# Swapping residues in a minibinder against the Mtc5 RWD domain

The target is the RWD domain of Maintenance of telomere capping protein 5 (Mtc5) from Saccharomyces cerevisiae.

Target sequence: EEVSAIGHKFPKVVFEKISVSTRELCLTLNGPWSEENPDDYIFLRISINFPLNYPNKGDPPKFTIEENSNLTMSKRQEILSNLATIGQKYTDSNLYCLEPCIRFVLGEKVSL

Starting binder sequence: SEEEYREMLDNVEKAVDAYQKFLNEYGDEFDPQVREIYDLFYLVGSYAEEFLLEVLEESKSPENRERAEELLRRLRELKRRYEEIKRRHQ

In silico complex, binder last:
């Protein structure tokens, strides 16, 4: 099972569920995402729920990890904490946060 | 490798299918959540286009190149449709 992690960061996103009426989005993000461990194949399924006031009044989406591969509980909480921080930062300014959050999960270096 | 290309082409096809389905279902709606999802599809589509062009340039598999060409055509058409929708809601 050979994986060319450095040159092949795409396609990393599968849309599992999109429901505008219930304000839900579920994505599966597929790796590898680690340059340090290119043989690690990372799978992360994230559920996103948008509050009614989003993106206003500092009201960010709620992120849940539905499934993952090879992540410790500590790493799962780190990912969720980072997503919450990004979401809060953008919605504090009434800005949409979905793209920066997804870029973070995809391994782009986002300043927190 | 050609097997890696095949697997990634499968994922690109799923993304293109989702984009097409979403555009067909919500194409005339422009509330904030719909627009943000379109912008995400556009971002993902840009990454997909780069990959498809790599397959067309580097792959030795006629099957993989043919899939890449068709997916690229579909993706570009979807991007054109989205840009037209955005223009109509300016």
């Amino acid at each position: 099972e050979e994986v060319s992690a450095i040159g092949h960061k795409f396609p990393k996103v599968v849309f599992e569920k999109i429901s505008v009426s219930t304000r839900e989005l579920c994505l599966t993000l597929n790796g590898p995402w680690s340059e340090e461990n290119p043989d690690d194949y990372i799978f992360l399924r994230i559920s996103i729920n948008f509050p009614l006031n989003y993106p206003n009044k500092g009201d960010p989406p709620k992120f849940t990890i539905e499934e993952n591969s090879n992540l410790t509980m500590s790493k799962r909480q780190e990912i969720l904490s980072n997503l919450a921080t990004i979401g809060q930062k953008y919605t504090d300014s009434n800005l949409y946060c979905l793209e920066p959050c997804i870029r973070f999960v995809l391994g782009e270096k986002v300043s927190l | 490798s050609e097997e890696e290309y095949r697997e990634m082409l499968d994922n690109v096809e799923k993304a293109v299918d989702a984009y097409q389905k979403f555009l067909n279902e919500y194409g005339d709606e422009f509330d904030p959540q719909v627009r943000e999802i379109y912008d995400l599809f556009y971002l993902v589509g840009s990454y997909a286009e780069e990959f498809l062009l790599e397959v067309l340039e580097e792959s030795k598999s006629p099957e993989n190149r043919e899939r890449a060409e068709e997916l690229l055509r579909r993706l570009r058409e979807l991007k054109r449709r989205y840009e037209e929708i955005k223009r109509r809601h300016q």

None of these binders has been made or assayed, so every structure and outcome is a prediction.

## E4F + S46G + R80K

Q: What do the binder swaps E4F + S46G + R80K, one in each helix, do for the starting design?

A: The candidate ranks about the same. Neither design can be placed reliably on the target, so there are no contacts to compare. The start remains the running best.

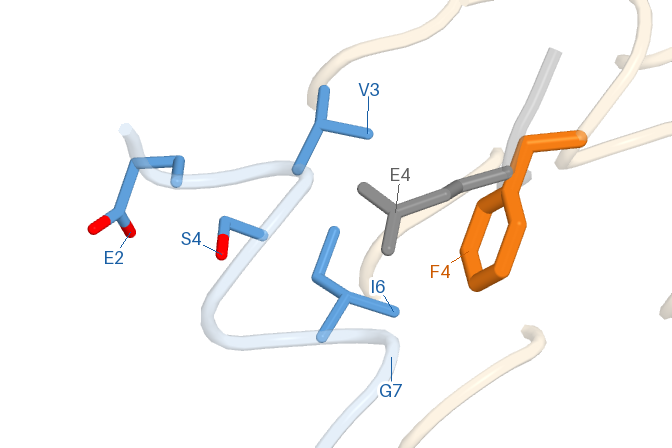
E4F is shown near target E2, V3 and I6, with the old side chain in gray, the new one in orange and target residues in blue. The close-ups each come from a single predicted structure, whose polar contacts are dashed; the discussion ignores those that don't recur across predictions.

## E36I + L43W

Q: How does E36I + L43W in helix 2 fare?

A: It ranks lower and is dropped. The swaps remove a charge and add a large ring, but the binding mode stays uncertain and offers no explanation.

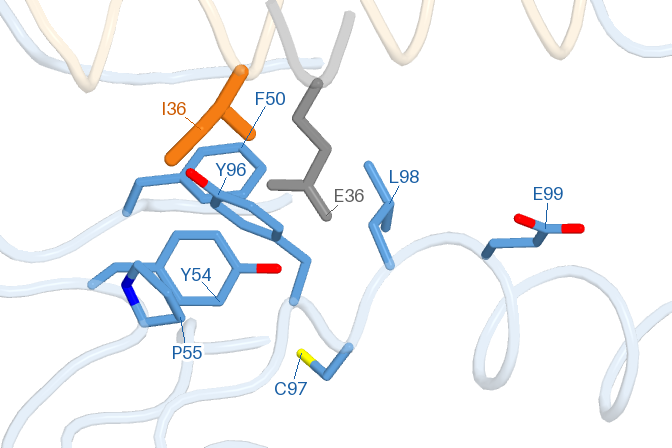
E36I is shown with target F50, Y54, Y96 and L98.

## Q33K

Q: What follows from Q33K, early in helix 2?

A: Predicted binding is weaker. A neutral amide becomes a positive charge, though without a dependable model of either complex no contact can be blamed. The start is kept.

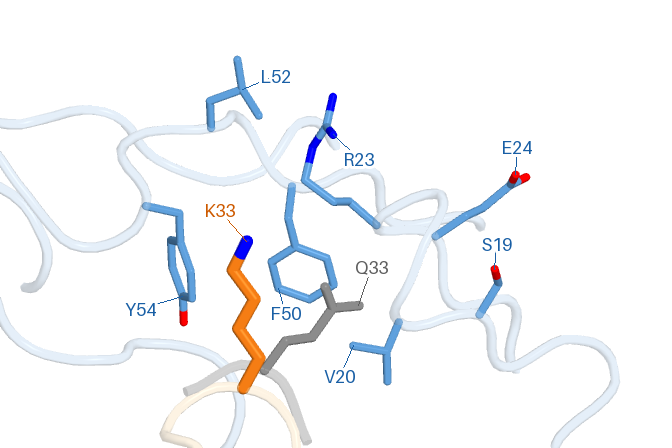
Q33K is shown with target V20, R23, E24 and F50.

## A15I + Y26F + Q33M

Q: How does A15I + Y26F + Q33M compare with the start?

A: It is expected to be a far stronger binder and becomes the running best, carrying all three swaps forward. The binder now has a well-defined place on the target. In helix 2, its M33 nestles against target V20, R23, E24 and F50. In helix 1, binder F26 rests on target V20, while binder I15 just grazes target F10 and V13.

Each swap makes its position more hydrophobic, which probably suits these largely nonpolar partners. Flexible methionine can lie against both an aromatic ring and the carbon stems of charged residues. This candidate alone cannot divide the credit among the swaps.

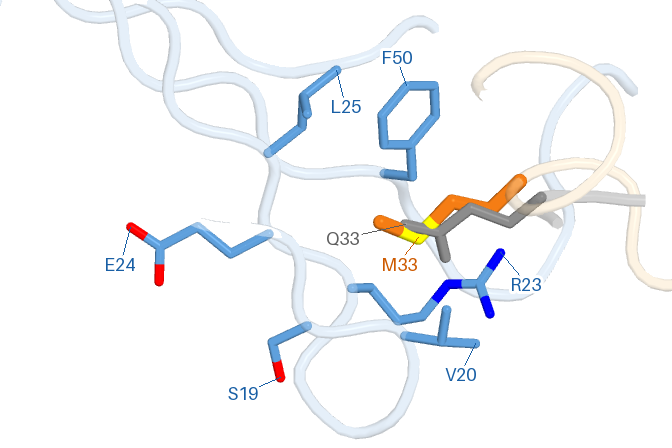
Q33M is shown with target V20, R23, E24 and F50.

## A18K

Q: What does A18K in helix 1 change?

A: Predicted binding is essentially unchanged. Binder A18 has no lasting contact, whereas lysine lies against target F15 and hydrogen-bonds to its backbone. Packing also appears elsewhere, including binder L43 against target I102. Extra contacts need not improve a prediction, and the running best keeps alanine.

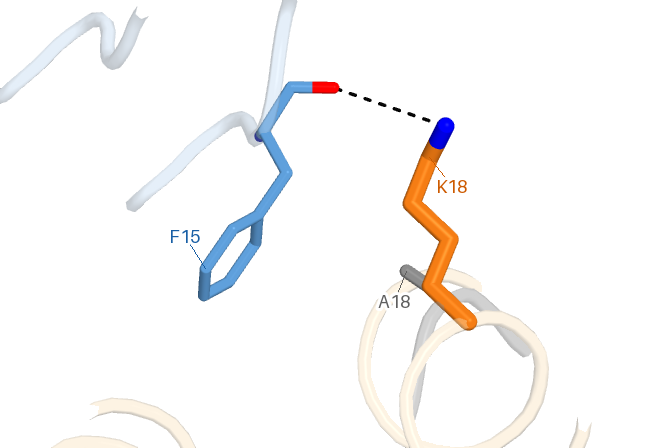
A18K is shown beside target F15.

## P32K + Y47W + E54Y

Q: What is the effect of P32K + Y47W + E54Y, all in helix 2?

A: The set is expected to reduce affinity and is not kept. Binder P32 touches target Y54, P55 and Y96, of which lysine retains only P55. Binder Y47 meets target F10 and L106 and hydrogen-bonds to target E108. Tryptophan lacks that bond and lies against target P11, V13 and L106.

The binder's new Y54 reaches target I6, but its L40 loses target I102, and its E4 comes near the like charge of target E2. Any of the swaps could contribute to the decline.

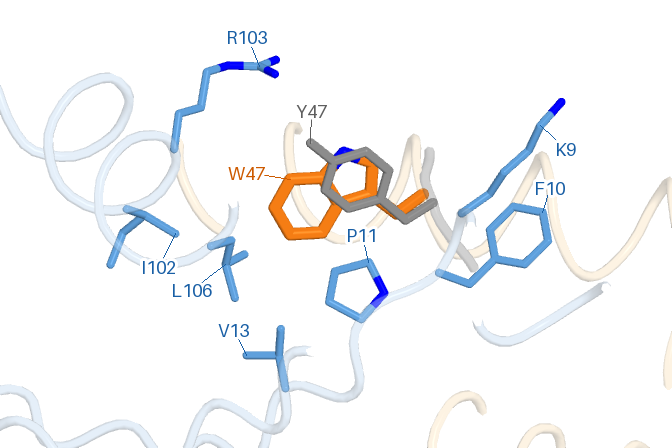
Y47W is shown with target F10, P11, V13 and L106.

## Q90S

Q: Does Q90S, at the binder's C-terminus, matter?

A: The candidate ranks about level with the running best, which stays. Neither side chain engages the target steadily. Some packing shifts elsewhere, with binder L43 trading target R103 for E99, to no clear net effect.

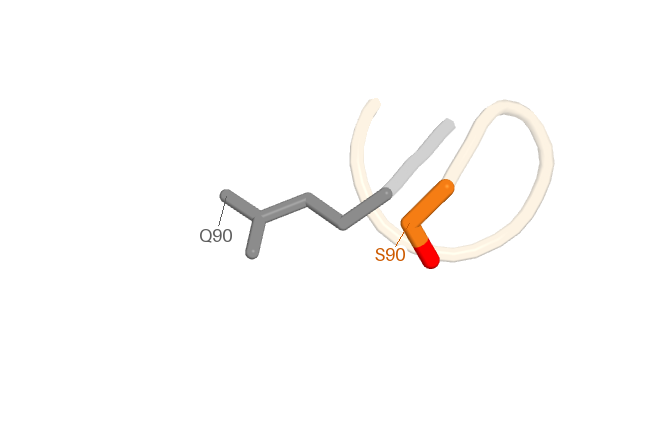
Q90S is shown with no target residue near enough to draw.

## M33E + K79E

Q: Where does M33E + K79E rank?

A: It ranks far lower and is discarded. The binder no longer settles into a trustworthy position. Its K79 in helix 3 has no regular partner to lose, while its M33 lies against target V20 and F50. Putting a charge in that nonpolar setting is the likelier cause, although the swaps are not separated here.

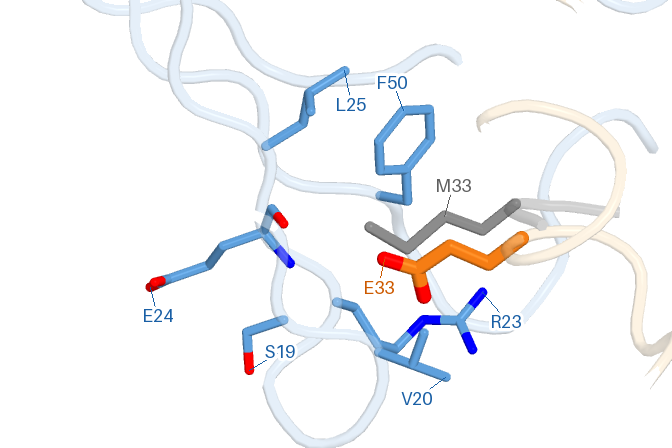
M33E is shown with target V20, R23, E24 and F50.

## D31G

Q: What happens with D31G, in the loop before helix 2?

A: The candidate is expected to be a weaker binder. Binder D31 forms a salt bridge with target R23, and glycine offers nothing in its place. Binder N11 also loses its packing against target K12. The missing charge pair probably explains the result, perhaps along with a floppier loop. Aspartate stays.

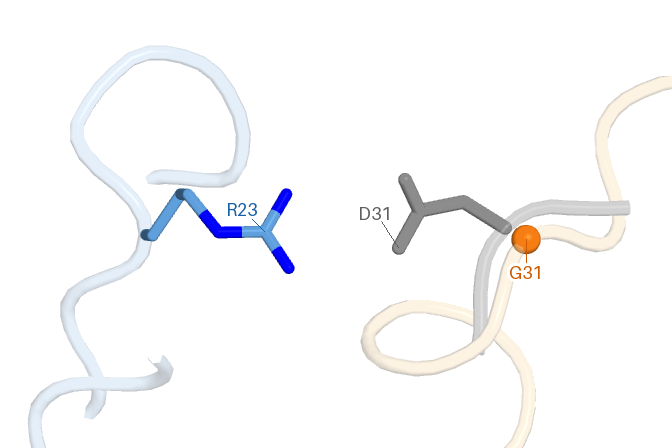
D31G is shown beside target R23.

## E36A + S46D

Q: How does E36A + S46D in helix 2 affect the prediction?

A: The pair is expected to enhance affinity slightly, and both swaps enter the running best. Binder E36 lies among target F50, Y54, Y96 and L98, hydrogen-bonding to target Y54 and the backbone of C97 and L98. Alanine gives up those bonds but still touches target Y54 and L98. Binder position 46 has no steady partner before or after, and binder L43 gains target I102.

Burying a carboxylate means stripping away its water, and the hydrogen bonds may not fully repay that cost. This is only an inference, since S46D could also contribute.

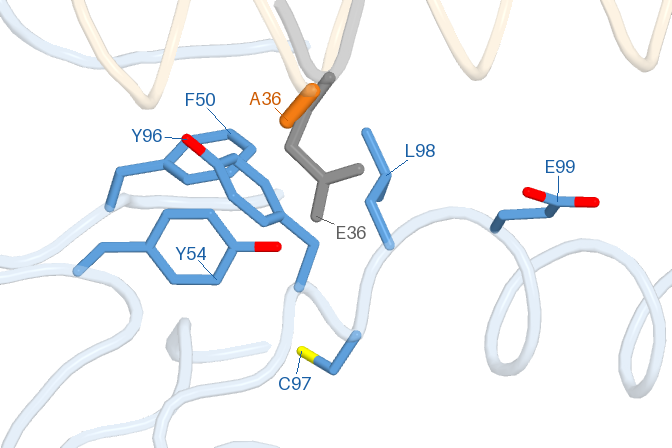
E36A is shown with target F50, Y54, Y96 and L98.

## M33E + A36E

Q: What comes of M33E + A36E, which places glutamates about a helical turn apart?

A: Predicted binding is far weaker, and the running best stands. The complex becomes uncertain, including the packing of binder M33 around target V20 and of binder A36 against target Y54 and L98. Glutamate at binder position 36 is compatible with a well-defined complex in the previous running best, so suspicion falls mainly on M33E.

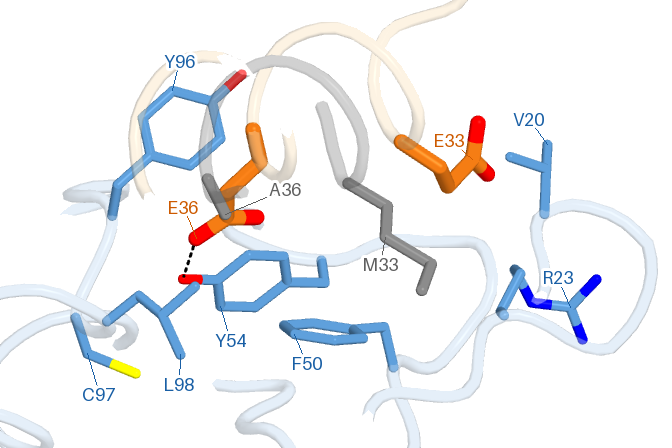
A36E and M33E are shown with target V20, R23, F50, Y54 and L98.

## M33W + L40Y + F41Y

Q: How does the aromatic trio M33W + L40Y + F41Y perform?

A: It is far inferior by the score and is set aside. No reliable binding mode remains. In the running best, binder L40 sits among target F15, L27, L98 and I102, and binder F41 meets target F15 and I18. Tyrosines would bring hydroxyls into this oily patch, and tryptophan may be too bulky for methionine's site. Their separate effects are unknown.

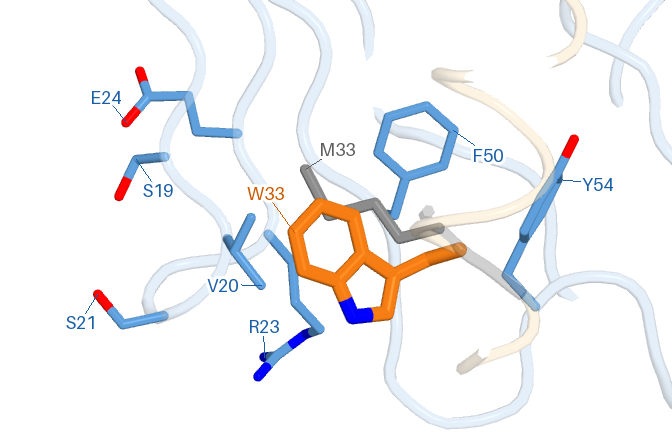
M33W is shown with target V20, R23, F50 and Y54.

## I15A + M33K + I85V

Q: What does I15A + M33K + I85V do?

A: It is expected to reduce affinity greatly and is not adopted. The binder's placement is again unresolved. Its I85 has no steady contact to lose, but I15A shortens a side chain that touches target V13. M33K puts a positive charge near target R23 and F50, a plausible liability given that lysine also ranks below glutamine in the starting design.

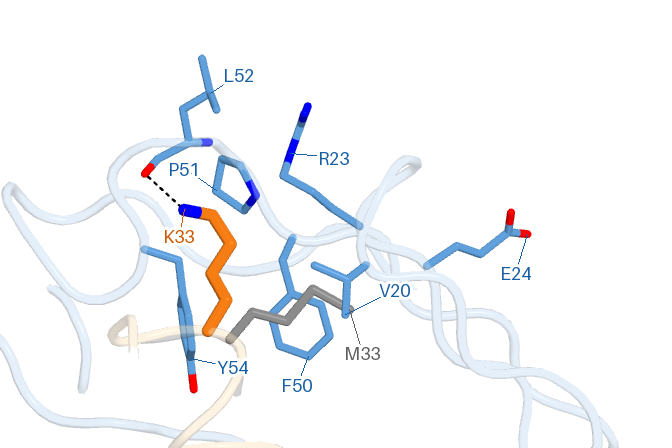
M33K is shown with target V20, R23, E24 and F50.

## E54T

Q: Does E54T, late in helix 2, shift the ranking?

A: The ranking hardly moves, so the swap is left out. Binder E54 has no persistent partner, and threonine only brushes target V3, S4, G7 and H8. A salt bridge appears between binder E7 and target K12 without a clear predicted benefit.

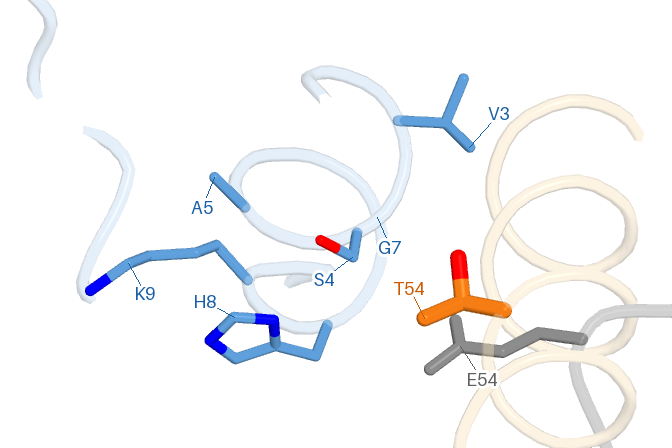
E54T is shown with target V3, S4, G7 and H8.

## F41W + Y47R + E54H

Q: How does F41W + Y47R + E54H compare with the running best?

A: It is expected to be a much weaker binder and goes no further. Binder W41 keeps target F15 but loses I18. Binder R47 forms a salt bridge with target E108 and touches target F10 and P11, yet lacks tyrosine's contact with target L106. Binder H54 reaches target V3 and I6.

Elsewhere, binder N11 loses its hydrogen bond to the backbone of target V13, and binder L43 parts from target I102. The new charge pair apparently cannot offset these losses, though no single swap can be blamed.

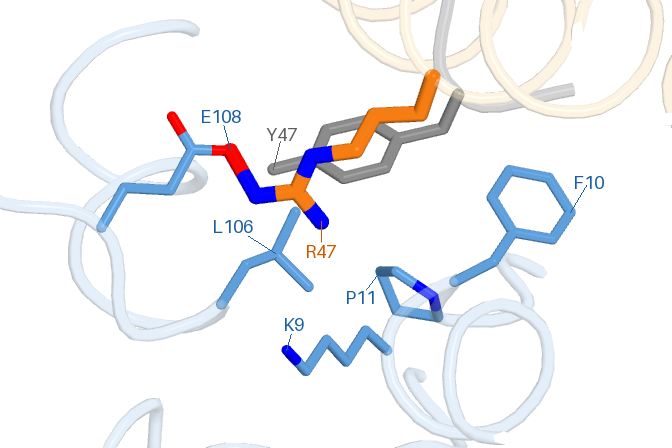
Y47R is shown with target F10, P11, L106 and E108.

## D10E + F26Y + M33A

Q: What is the outcome of D10E + F26Y + M33A?

A: The candidate ranks far lower and is rejected. Binder position 10 still lacks a steady contact, and binder Y26 meets target V20 as phenylalanine does. Binder A33, however, only skims target R23 and no longer reaches V20, E24 or F50. Nearby, binder D31 loses its salt bridge and binder P32 loses target Y54 and Y96. This suggests that methionine helps seat its neighbors, although the other swaps may play a part.

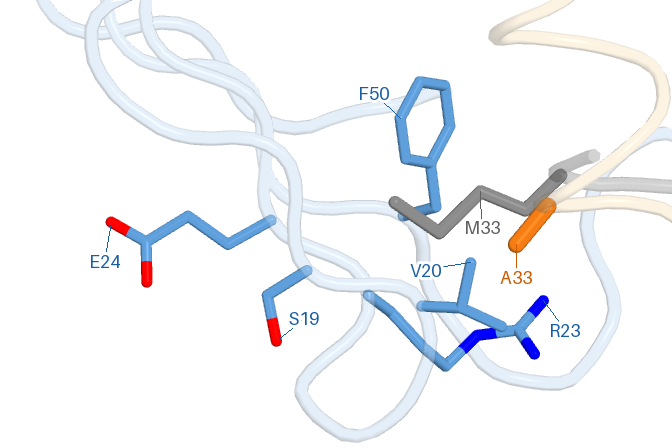
M33A is shown with target V20, R23, E24 and F50.

## M33G

Q: What does M33G do on its own?

A: Predicted binding is far weaker, so methionine stays. Glycine has no side chain to offer target V20, R23, E24 and F50, and the binder loses its defined position altogether. This single swap isolates the importance of binder position 33. Lost packing is the likely reason, possibly compounded by glycine's tendency to destabilize helices.

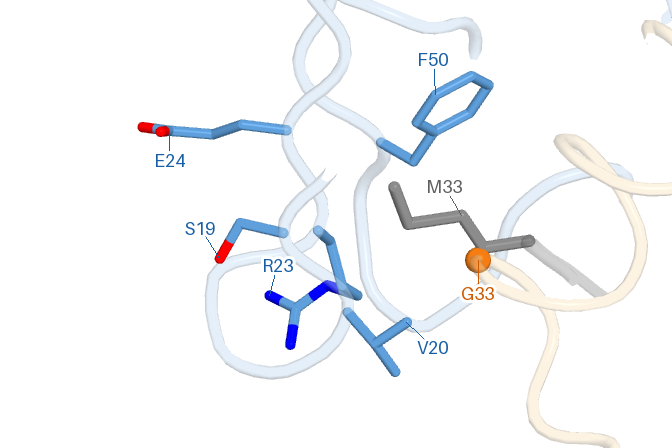
M33G is shown with target V20, R23, E24 and F50.

## M8L

Q: How does M8L in helix 1 fare?

A: It is expected to enhance affinity and joins the running best. Binder M8 lies against target K9 and F10, whereas leucine meets target K12. Binder Y47 also loses some packing against target E108. These contacts do not explain the gain. Leucine favors helices and has fewer rotatable bonds to immobilize than methionine, which might help.

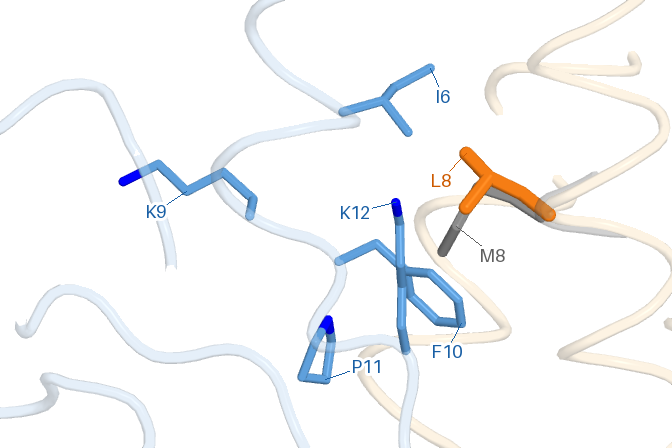
M8L is shown with target K9, F10 and K12.

## F26W

Q: What does the larger ring of F26W bring to helix 1?

A: Predicted binding is about the same, and phenylalanine is retained. Either ring rests against target V20. Binder F22 gains that partner too, while other contacts fade, including binder I37 with target I18. The position seems to tolerate extra bulk without profiting from it.

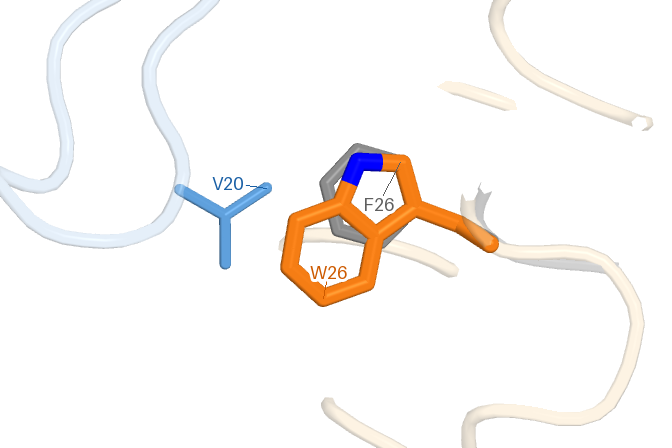
F26W is shown beside target V20.

## M8L + A15I + Y26F + Q33M + E36A + S46D

The best design overall carries these swaps. It ranks far higher than the start, and its interface is predicted with confidence.

Final binder sequence: SEEEYRELLDNVEKIVDAYQKFLNEFGDEFDPMVRAIYDLFYLVGDYAEEFLLEVLEESKSPENRERAEELLRRLRELKRRYEEIKRRHQ

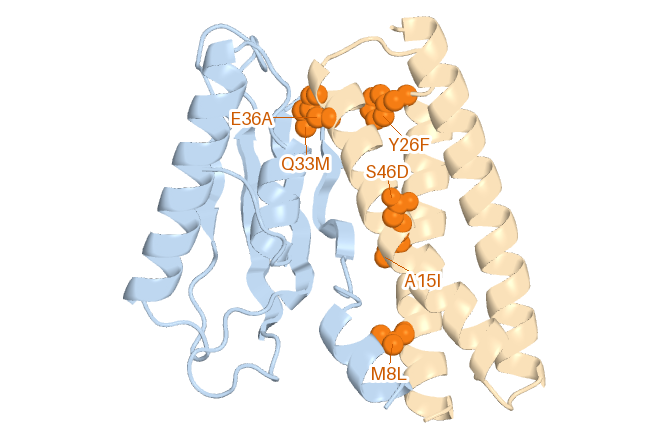
The whole final complex is shown with the target in pale blue, the binder in pale orange and the side chains that differ from the start as orange spheres.

## What this target wants from a binder

The predictions favor a mostly hydrophobic face on binder helix 2, with methionine at position 33 against target V20, R23, E24 and F50. A long, flexible, nonpolar side chain appears to fit best. Every candidate that replaces this methionine with a charged, tiny or bulky residue ranks far lower, although only glycine is tried alone.

Around it, the predictions favor binder D31 for its salt bridge to target R23 and, less certainly, binder P32 against target Y54 and Y96. Alanine suffices at binder position 36, though its slight advantage is seen only together with S46D.

Farther along, binder L40 and F41 cover the nonpolar patch around target F15, and binder L43 meets target I102 and R103. Binder Y47 combines ring packing against target F10, P11 and L106 with a hydrogen bond to target E108. Candidates that alter binder positions 40, 41 or 47 rank lower, always with several swaps at once, so the cautious choice is to keep leucine, phenylalanine and tyrosine there.

On binder helix 1, the favored design has nonpolar L8, I15 and F26, while its N11 hydrogen-bonds to the backbone of target V13. Single swaps at binder positions 18, 54 and 90 make little predicted difference. Overall, the predictions favor preserving the nonpolar face and its flanking polar bonds, and avoiding swaps that gain peripheral contacts at their expense.